The target is a Fido domain-containing protein from Actinomycetes.

Target sequence: MTRYLTTEQLLYYGRLAVEHGQLHVRDWGLVESALYRPQASAFGQDAYPDVWTKAAALLQSLATNHAFVDGNKRTALAATYAFLRLNNERLTIYNDDAVGLVLAVATGQLADIEKIAEALRAGAE

Starting binder sequence: MDKALQKALDRLAKLYNKFKEENKKDPKKVKELKQDFQFLFNALSIGTEEKKKQVRKKMKEVFS

Modelled complex:
């Protein structure tokens, strides 16, 4: 059964990933929307059927929705890592590859959930 | 040298070393902690090339 991040866990990991240790919320509705998106369903079926598409949905929402005043990309990366770890998966993309993925998602260069999920899965152990 | 970034890197390093010491008798857990913290340091590297270099320097000190 998939385990999902709470708001408190998201803020904890986001604060660790930002320079000042402070993560200022611009829009709490967008925080909640991003955290809920991986759980979305229609007609009794998960919109994101596996941990990798769920992680992709989380990453895309946090990287693009501007829920925080600053640190959106770093929080998105940290939260996605934590979500996967909570579900016994480990993302192993490091350095420029991780930054490149987050930037591609944030700018819309990579917008297809299945393609984002594939990139995350290819960078995992 | 970005001073705010350095404080964040020092904070992560202190936390990593604390958890490593607490779990030093469990090599599998120590390996997982190292991997998790390497990823967190990488999240801080999002930014200019100067910030990336500062983060990489700290990671060499912490994980060597």
């Amino acid at each position: 059964m998939t385990r999902y991040l709470t708001t408190e866990q998201l803020l904890y990991y986001g604060r660790l990933a930002v320079e000042h240790g402070q993560l200022h919320v611009r829009d709490w509705g967008l925080v909640e929307s991003a955290l809920y998106r991986p759980q979305a369903s229609a007609f009794g079926q998960d919109a994101y059927p596996d941990v990798w598409t769920k992680a992709a949905a989380l990453l895309q929402s946090l990287a693009t929705n501007h829920a925080f005043v600053d640190g959106n990309k770093r929080t998105a990366l940290a939260a996605t890592y934590a979500f996967l770890r909570l579900n016994n998966e480990r993302l192993t993309i490091y350095n420029d590859d991780a930054v490149g993925l987050v930037l591609a998602v944030a700018t819309g260069q990579l917008a297809d959930i299945e393609k984002i999920a594939e990139a995350l899965r290819a960078g995992a152990e | 040298m970005d001073k705010a970034l350095q404080k964040a890197l020092d904070r992560l390093a202190k936390l990593y070393n604390k958890f490593k010491e607490e779990n030093k008798k469990d090599p599998k857990k120590v390996k997982e902690l190292k991997q998790d913290f390497q990823f967190l340091f990488n999240a801080l590297s999002i930014g200019t090339e100067e910030k990336k270099k500062q983060v990489r320097k700290k990671m060499k000190e912490v994980f060597s």

All structures and effects on binding here are computed rather than measured, so they may be mistaken.

What happens with the binder edits D36→E and A43→L? D36 hydrogen-bonds to the target's Y81 and forms salt bridges with its R85 and R90, while A43 grazes target A17, R74 and L77.

Result: Predicted binding is weaker, and the starting design stays. The candidate cannot be placed reliably on the target, so its contacts are unknown. Both edits lengthen a side chain, and either may crowd the binder's second helix.

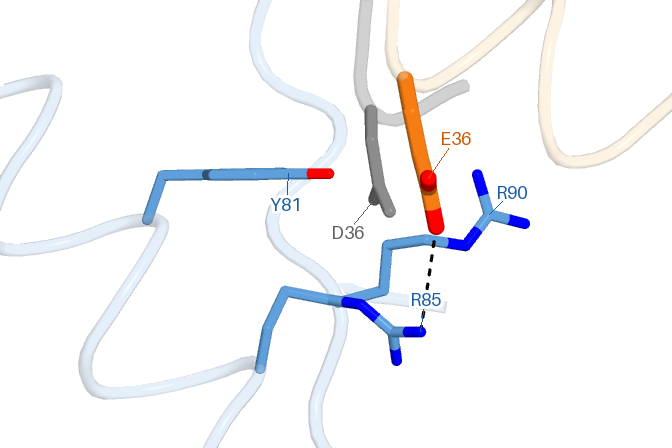
Binder edit D36→E near target Y81, R85 and R90, with the old side chain gray, the new one orange and target residues blue. Each close-up shows one of several predicted models, with close polar atoms joined by dashes; the text follows the consensus of the predictions, so the two can differ.

How does the binder fare with E32→M and K51→T? E32, in the second helix, rests against target R90. K51, in the third, forms a salt bridge with target E19 close to the target's positive R74.

Result: The pair is predicted to impair binding and is dropped. No dependable bound arrangement emerges. Each edit removes a charge that complements a nearby target residue, which may explain the loss.

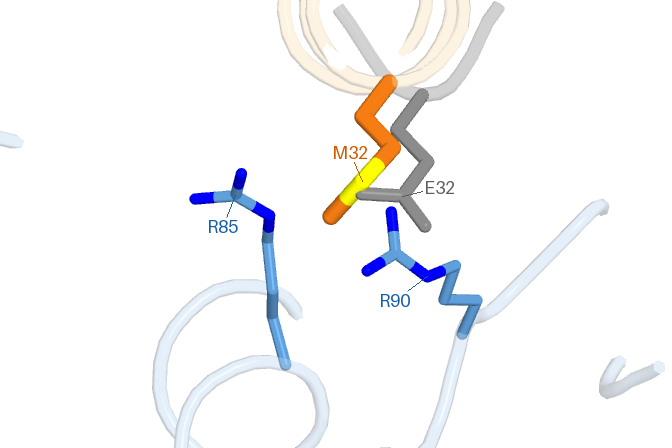
Binder edit E32→M, with target R85 and R90.

What comes of L12→W together with Q35→G? L12, in the binder's first helix, touches target L16, and Q35, in the second, lies against target R90 and hydrogen-bonds to it.

Result: This candidate has weaker predicted binding and is set aside, its position on the target uncertain. Tryptophan may be too bulky for the leucine's place, or glycine may loosen the helix.

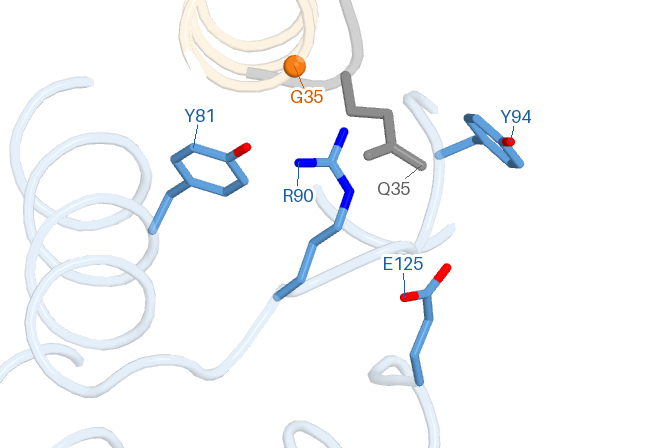
Binder edit Q35→G among target Y81, R90, Y94 and E125.

What about Q35→V with L44→M? Binder Q35 makes the hydrogen bond to target R90, and L44, at the far end of the same helix, meets target A17 and V18.

Result: These edits are predicted to impair binding and are not kept. The modelled complex is too uncertain to show why. Valine cannot supply glutamine's hydrogen bond and methionine is more flexible than leucine, so either could contribute.

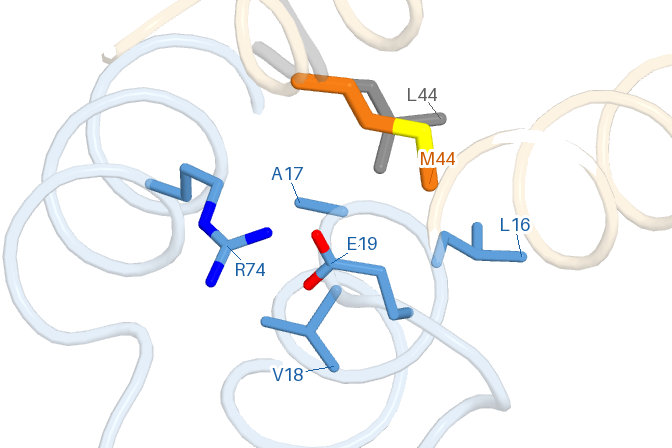
Binder edit L44→M beside target L16, A17, V18, E19 and R74.

How do Q35→S and L44→F do at the same two binder positions? Again, the glutamine contacts target R90, and the leucine target A17 and V18.

Result: Predicted binding is about the same, so the starting design remains. S35 still touches target R90 and hydrogen-bonds to target Y81 and Y94. F44 adds a contact with target E19, while binder L5 loses its own. The gains and losses may cancel.

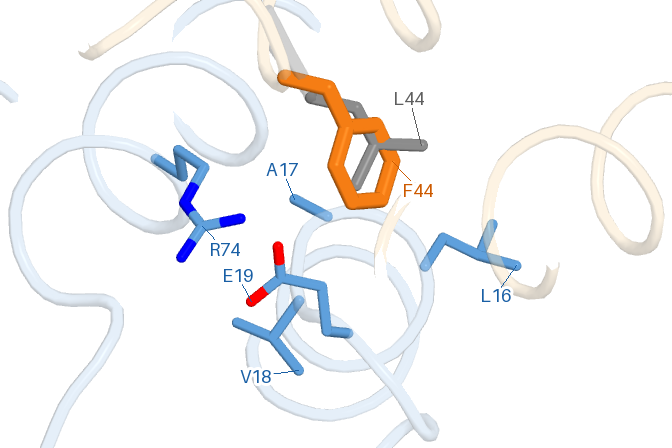
Binder edit L44→F beside target L16, A17, V18, E19 and R74.

What is the effect of F39→Y and K51→I? F39, midway along the binder's second helix, nestles among target L77, Y81, L91 and Y94. Binder K51 pairs with target E19.

Result: Binding is predicted to be weaker, and the edits are discarded. There is no trustworthy placement to inspect. Tyrosine's hydroxyl may sit poorly in a largely hydrophobic patch, and isoleucine cannot form the salt bridge.

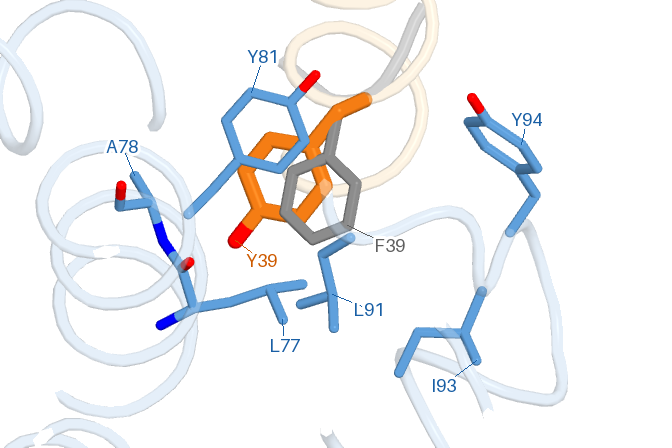
Binder edit F39→Y, overlaid on the earlier design's pose, with target L77, Y81, L91 and Y94.

What if the binder takes Q35→K and R56→A? Q35 hydrogen-bonds to target R90, and R56, in the third helix, forms a salt bridge with target D96.

Result: The edits leave predicted binding essentially unchanged and are not adopted. K35 pairs with target E125 but sits near the like-charged target R90, and A56 has no lasting contact. Binder E32 gains a salt bridge to R90, binder L15 reaches target L16, and binder I46 leaves target K73. The new charge pairs may offset the lost one.

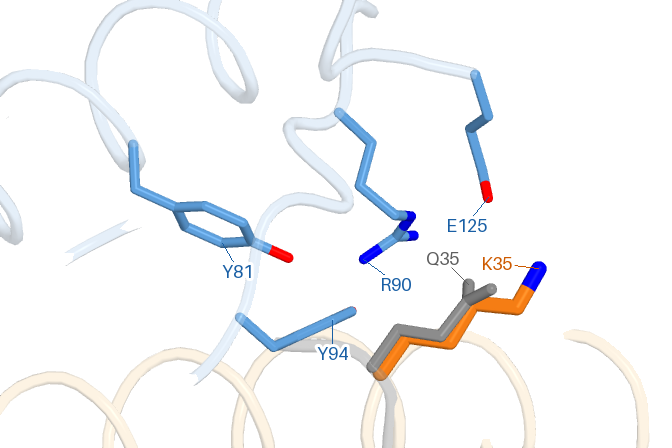
Binder edit Q35→K among target Y81, R90, Y94 and E125.

How does Q35→M work alongside N42→T? Binder Q35 contacts target R90, while N42, two turns along the helix, lies against target Y94 and N95.

Result: Predicted binding is much stronger, and this candidate becomes the best design so far. M35 rests on target R90 without the hydrogen bond, and T42 touches target Y94. These contacts do not explain so large a gain. Less polar side chains may be easier to bury against arginine's carbon stem and tyrosine's ring, but neither edit can be credited alone.

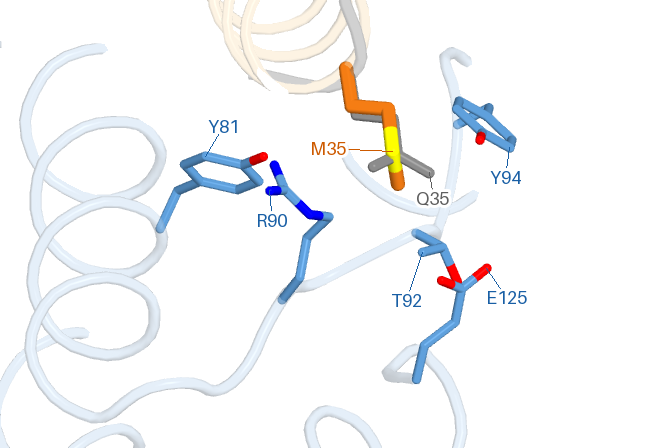
Binder edit Q35→M among target Y81, R90, T92, Y94 and E125.

With M35 and T42 carried forward, what do L44→F and I46→Y do? Binder L44 touches target A17 and V18, and I46, in the following loop, sits against target R74 and V99.

Result: They are predicted to impair binding severely and are dropped. Both rings keep the old partners and F44 adds target E19, but binder L5 loses its contact there, and binder K51 and R56 lose their salt bridges. Since F44 is tolerated in an earlier pairing, Y46 or the combined bulk may be responsible.

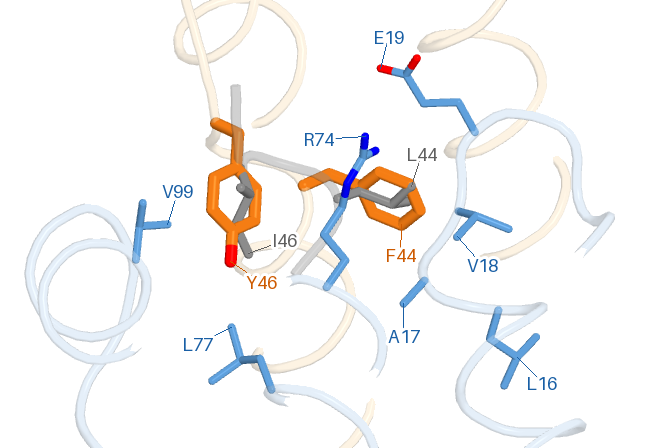
Binder edits I46→Y and L44→F, with target A17, V18, E19, R74 and V99.

What follows from A8→E and K51→H? Both binder residues meet target E19: A8 touches it from the first helix, and K51 forms a salt bridge with it.

Result: Predicted binding is far weaker, so neither edit stays. The candidate finds no reliable position on the target. Adding a negative charge beside target E19 while swapping its positive partner for a mostly neutral histidine plausibly causes repulsion.

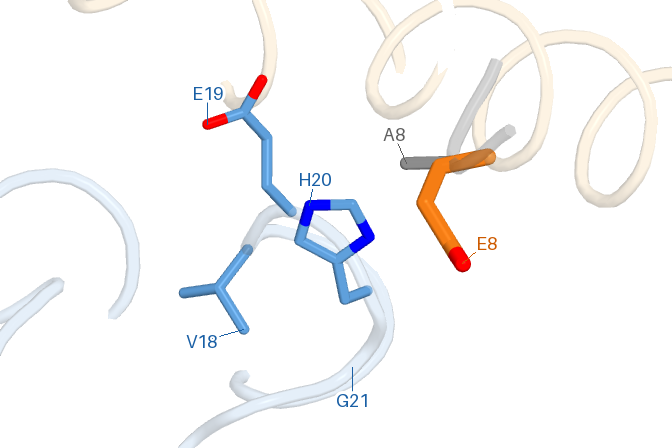
Binder edit A8→E near target V18, E19, H20 and G21.

What does F39→L do alone? In the best design so far, this binder ring contacts target L77, Y81 and L91.

Result: The edit is predicted to impair binding greatly, and F39 is retained. Leucine touches target L77, Y81 and Y94 but not L91, and binder Q38 also meets Y94. The smaller side chain probably fills this hydrophobic patch less completely than the ring.

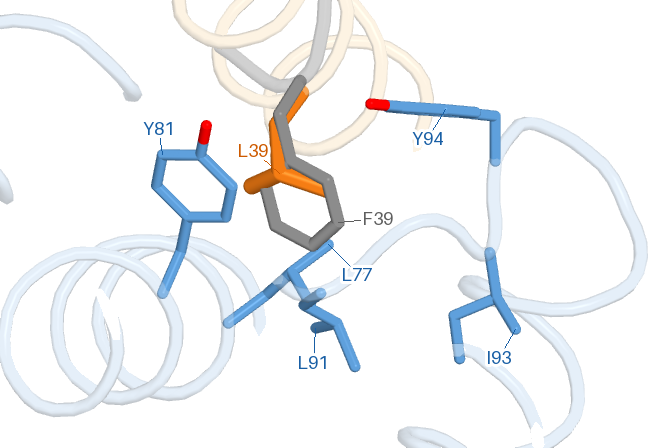
Binder edit F39→L among target L77, Y81, L91, I93 and Y94.

How do Q38→R and A43→V fare in the binder's second helix? Q38 has no consistent target partner, and A43 only brushes target A17, R74 and L77.

Result: The pair is predicted to improve binding, and both edits join the best design so far. V43 settles against target A17 and R74, R38 skims target Y94, and binder R56 loses its salt bridge to target D96. Valine may fill a small gap where the earlier leucine was perhaps too large, though neither is tested alone.

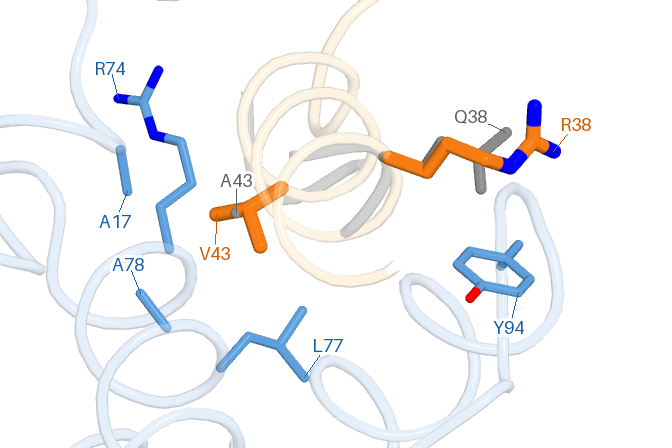
Binder edits A43→V and Q38→R, with target A17, R74, L77, A78 and Y94.

What happens with L44→R? The binder's leucine lies against the target's nonpolar A17 and V18.

Result: Predicted binding is much weaker, and L44 stays. Arginine keeps those contacts, hydrogen-bonds to the backbone of target A17 and pairs with target E19, but it also approaches the positive target R74. Binder R11 and I46 gain contacts, while binder L5, A8 and L15 lose theirs. Repulsion and a disturbed first helix may outweigh the new bonds.

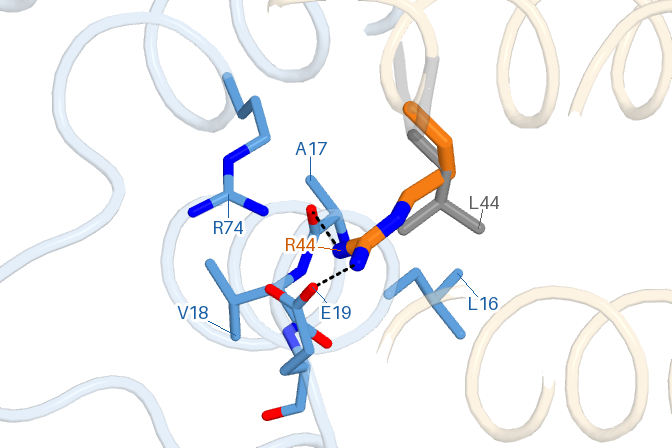
Binder edit L44→R beside target L16, A17, V18, E19 and R74.

What about R11→G? From the binder's first helix, R11 makes only glancing contact with target R15, V18, E19, H20 and G21.

Result: This edit is predicted to impair binding sharply and is discarded. G11 has no stable contact, and binder A8 loses touch with target E19. Glycine may destabilize the helix, and arginine's charge may also have helped near the acidic E19.

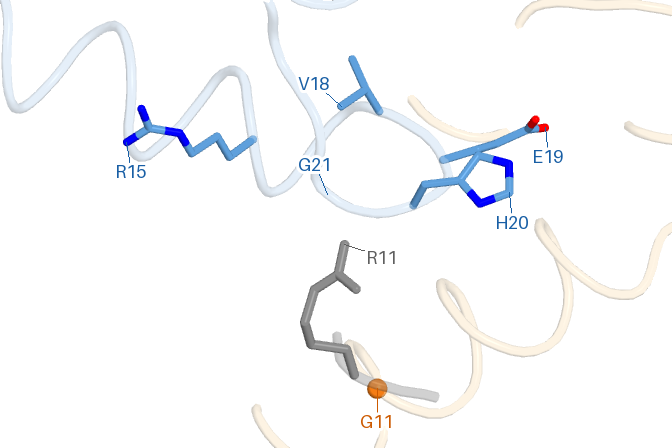
Binder edit R11→G near target R15, V18, E19, H20 and G21.

What comes of combining F39→M with K51→Y? Binder F39 now touches target L77, Y81, L91 and Y94, and binder K51 pairs with target E19.

Result: The candidate's predicted binding is weaker, and it is set aside despite added contacts from binder R38, T42 and V43. M39 misses target L91, as leucine does. Y51 touches target E19 and R74, with a hydrogen bond to E19 in place of the salt bridge. Either loss could account for the decline.

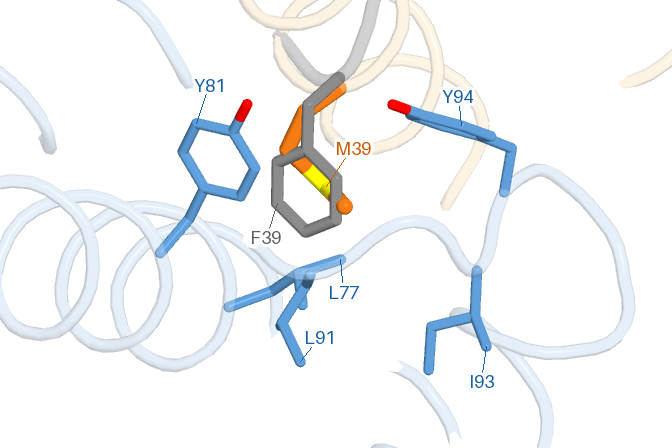
Binder edit F39→M among target L77, Y81, L91, I93 and Y94.

How does the binder respond to A8→Y? This small first-helix residue rests against target E19.

Result: Predicted binding is stronger, and Y8 is carried into the best design so far. Tyrosine keeps the E19 contact and hydrogen-bonds to the backbone of target L16, probably anchoring the first helix. Elsewhere, binder E32 pairs with target R90 and binder R38 settles on target Y94, while binder L15 leaves target L16 and binder D36 loses its salt bridge to target R85.

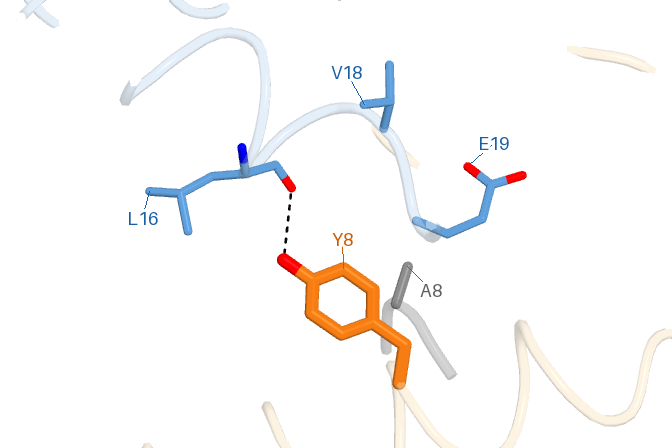
Binder edit A8→Y near target L16, V18 and E19.

What do D36→E and K52→R bring? Binder D36 hydrogen-bonds to target Y81 and pairs with target R90. K52, in the binder's third helix, forms a salt bridge with target D96.

Result: Together they are predicted to impair binding markedly and are not kept. E36 preserves its partners and adds target R85, but R52 only grazes target D96 and V99. Binder L44 and I46 gain backbone hydrogen bonds to target R74, and I46 trades target V99 for L77. The lost salt bridge or a shifted fit may be the cost.

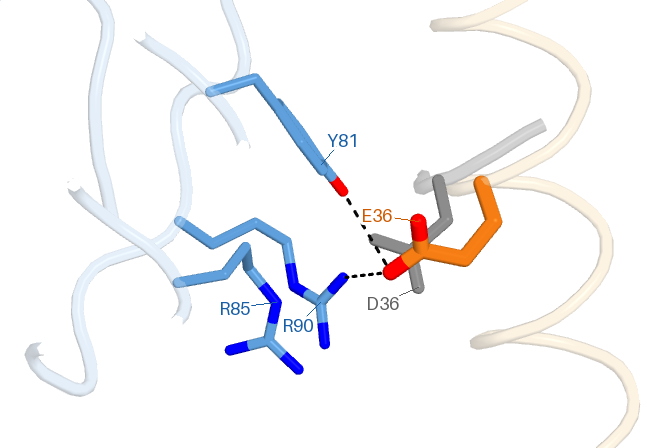
Binder edit D36→E, with target Y81, R85 and R90.

What if the edits are E32→D and D36→W? Both binder acids form salt bridges with target R90, and D36 also hydrogen-bonds to target Y81.

Result: Binding is predicted to be far weaker, and the pair is dropped. With no clear bound arrangement, the cause is uncertain. Tryptophan puts uncharged bulk beside the target's arginines, and the shorter D32 may struggle to reach R90.

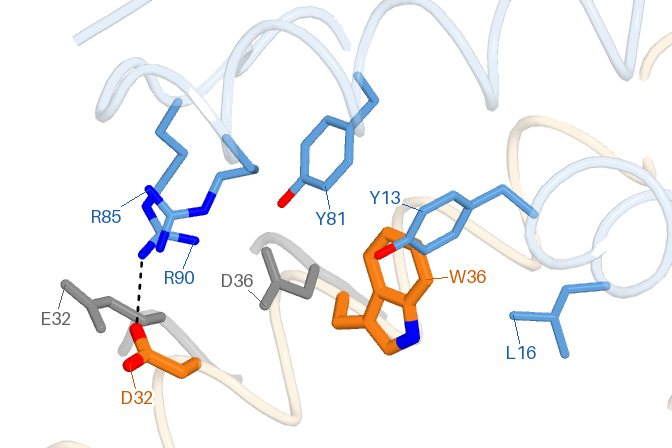
Binder edits D36→W and E32→D, with target Y13, L16, Y81, R85 and R90.

What is the effect of I46→Q? This binder loop residue leans on target R74 and V99.

Result: Predicted binding is much weaker, so I46 stays. The candidate cannot be positioned with any certainty. Polar glutamine is probably a poor match for target V99 and the carbon stem of target R74.

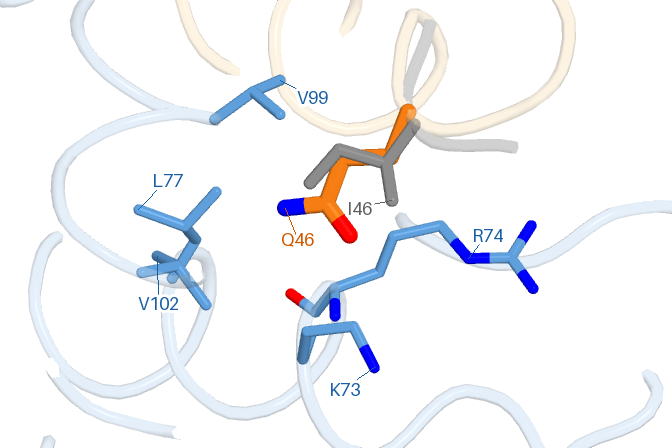
Binder edit I46→Q among target K73, R74, L77, V99 and V102.

The best design overall carries A8→Y, Q35→M, Q38→R, N42→T and A43→V, and its predicted binding is much stronger than that of the starting design.

Final binder sequence: MDKALQKYLDRLAKLYNKFKEENKKDPKKVKELKMDFRFLFTVLSIGTEEKKKQVRKKMKEVFS

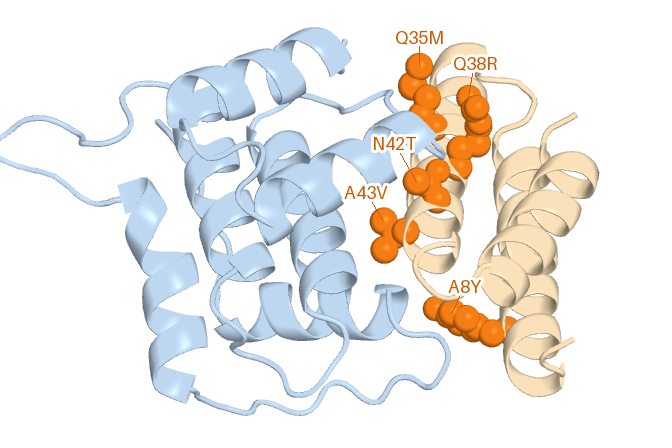
The whole final complex, with the target pale blue, the binder pale orange and side chains that differ from the start as orange spheres.

What does this target want from a binder? The predictions favor a closely fitted hydrophobic face along the binder's second helix and the loop after it. Single edits support phenylalanine at 39 against target L77, Y81, L91 and Y94, leucine at 44 by target A17, and isoleucine at 46 against target R74 and V99. In the first helix, they support a tyrosine at 8 that reaches the backbone of target L16, and arginine over glycine at 11. Binder M35 with T42, and R38 with V43, are favored as pairs, between them covering target R90, Y94, A17 and R74.

Around that face, the predictions favor complementary charges: binder E32 and D36 by target R90, binder K51 by target E19, and binder K52 by target D96. Every candidate that alters one of these has weaker predicted binding, though always with a second edit present. The predictions argue against replacing F39 with an aliphatic side chain, putting arginine at 44 or a polar residue at 46, and introducing glycine into the contacting helices. They also suggest that an added salt bridge or hydrogen bond is no guarantee of a gain when the surrounding fit shifts.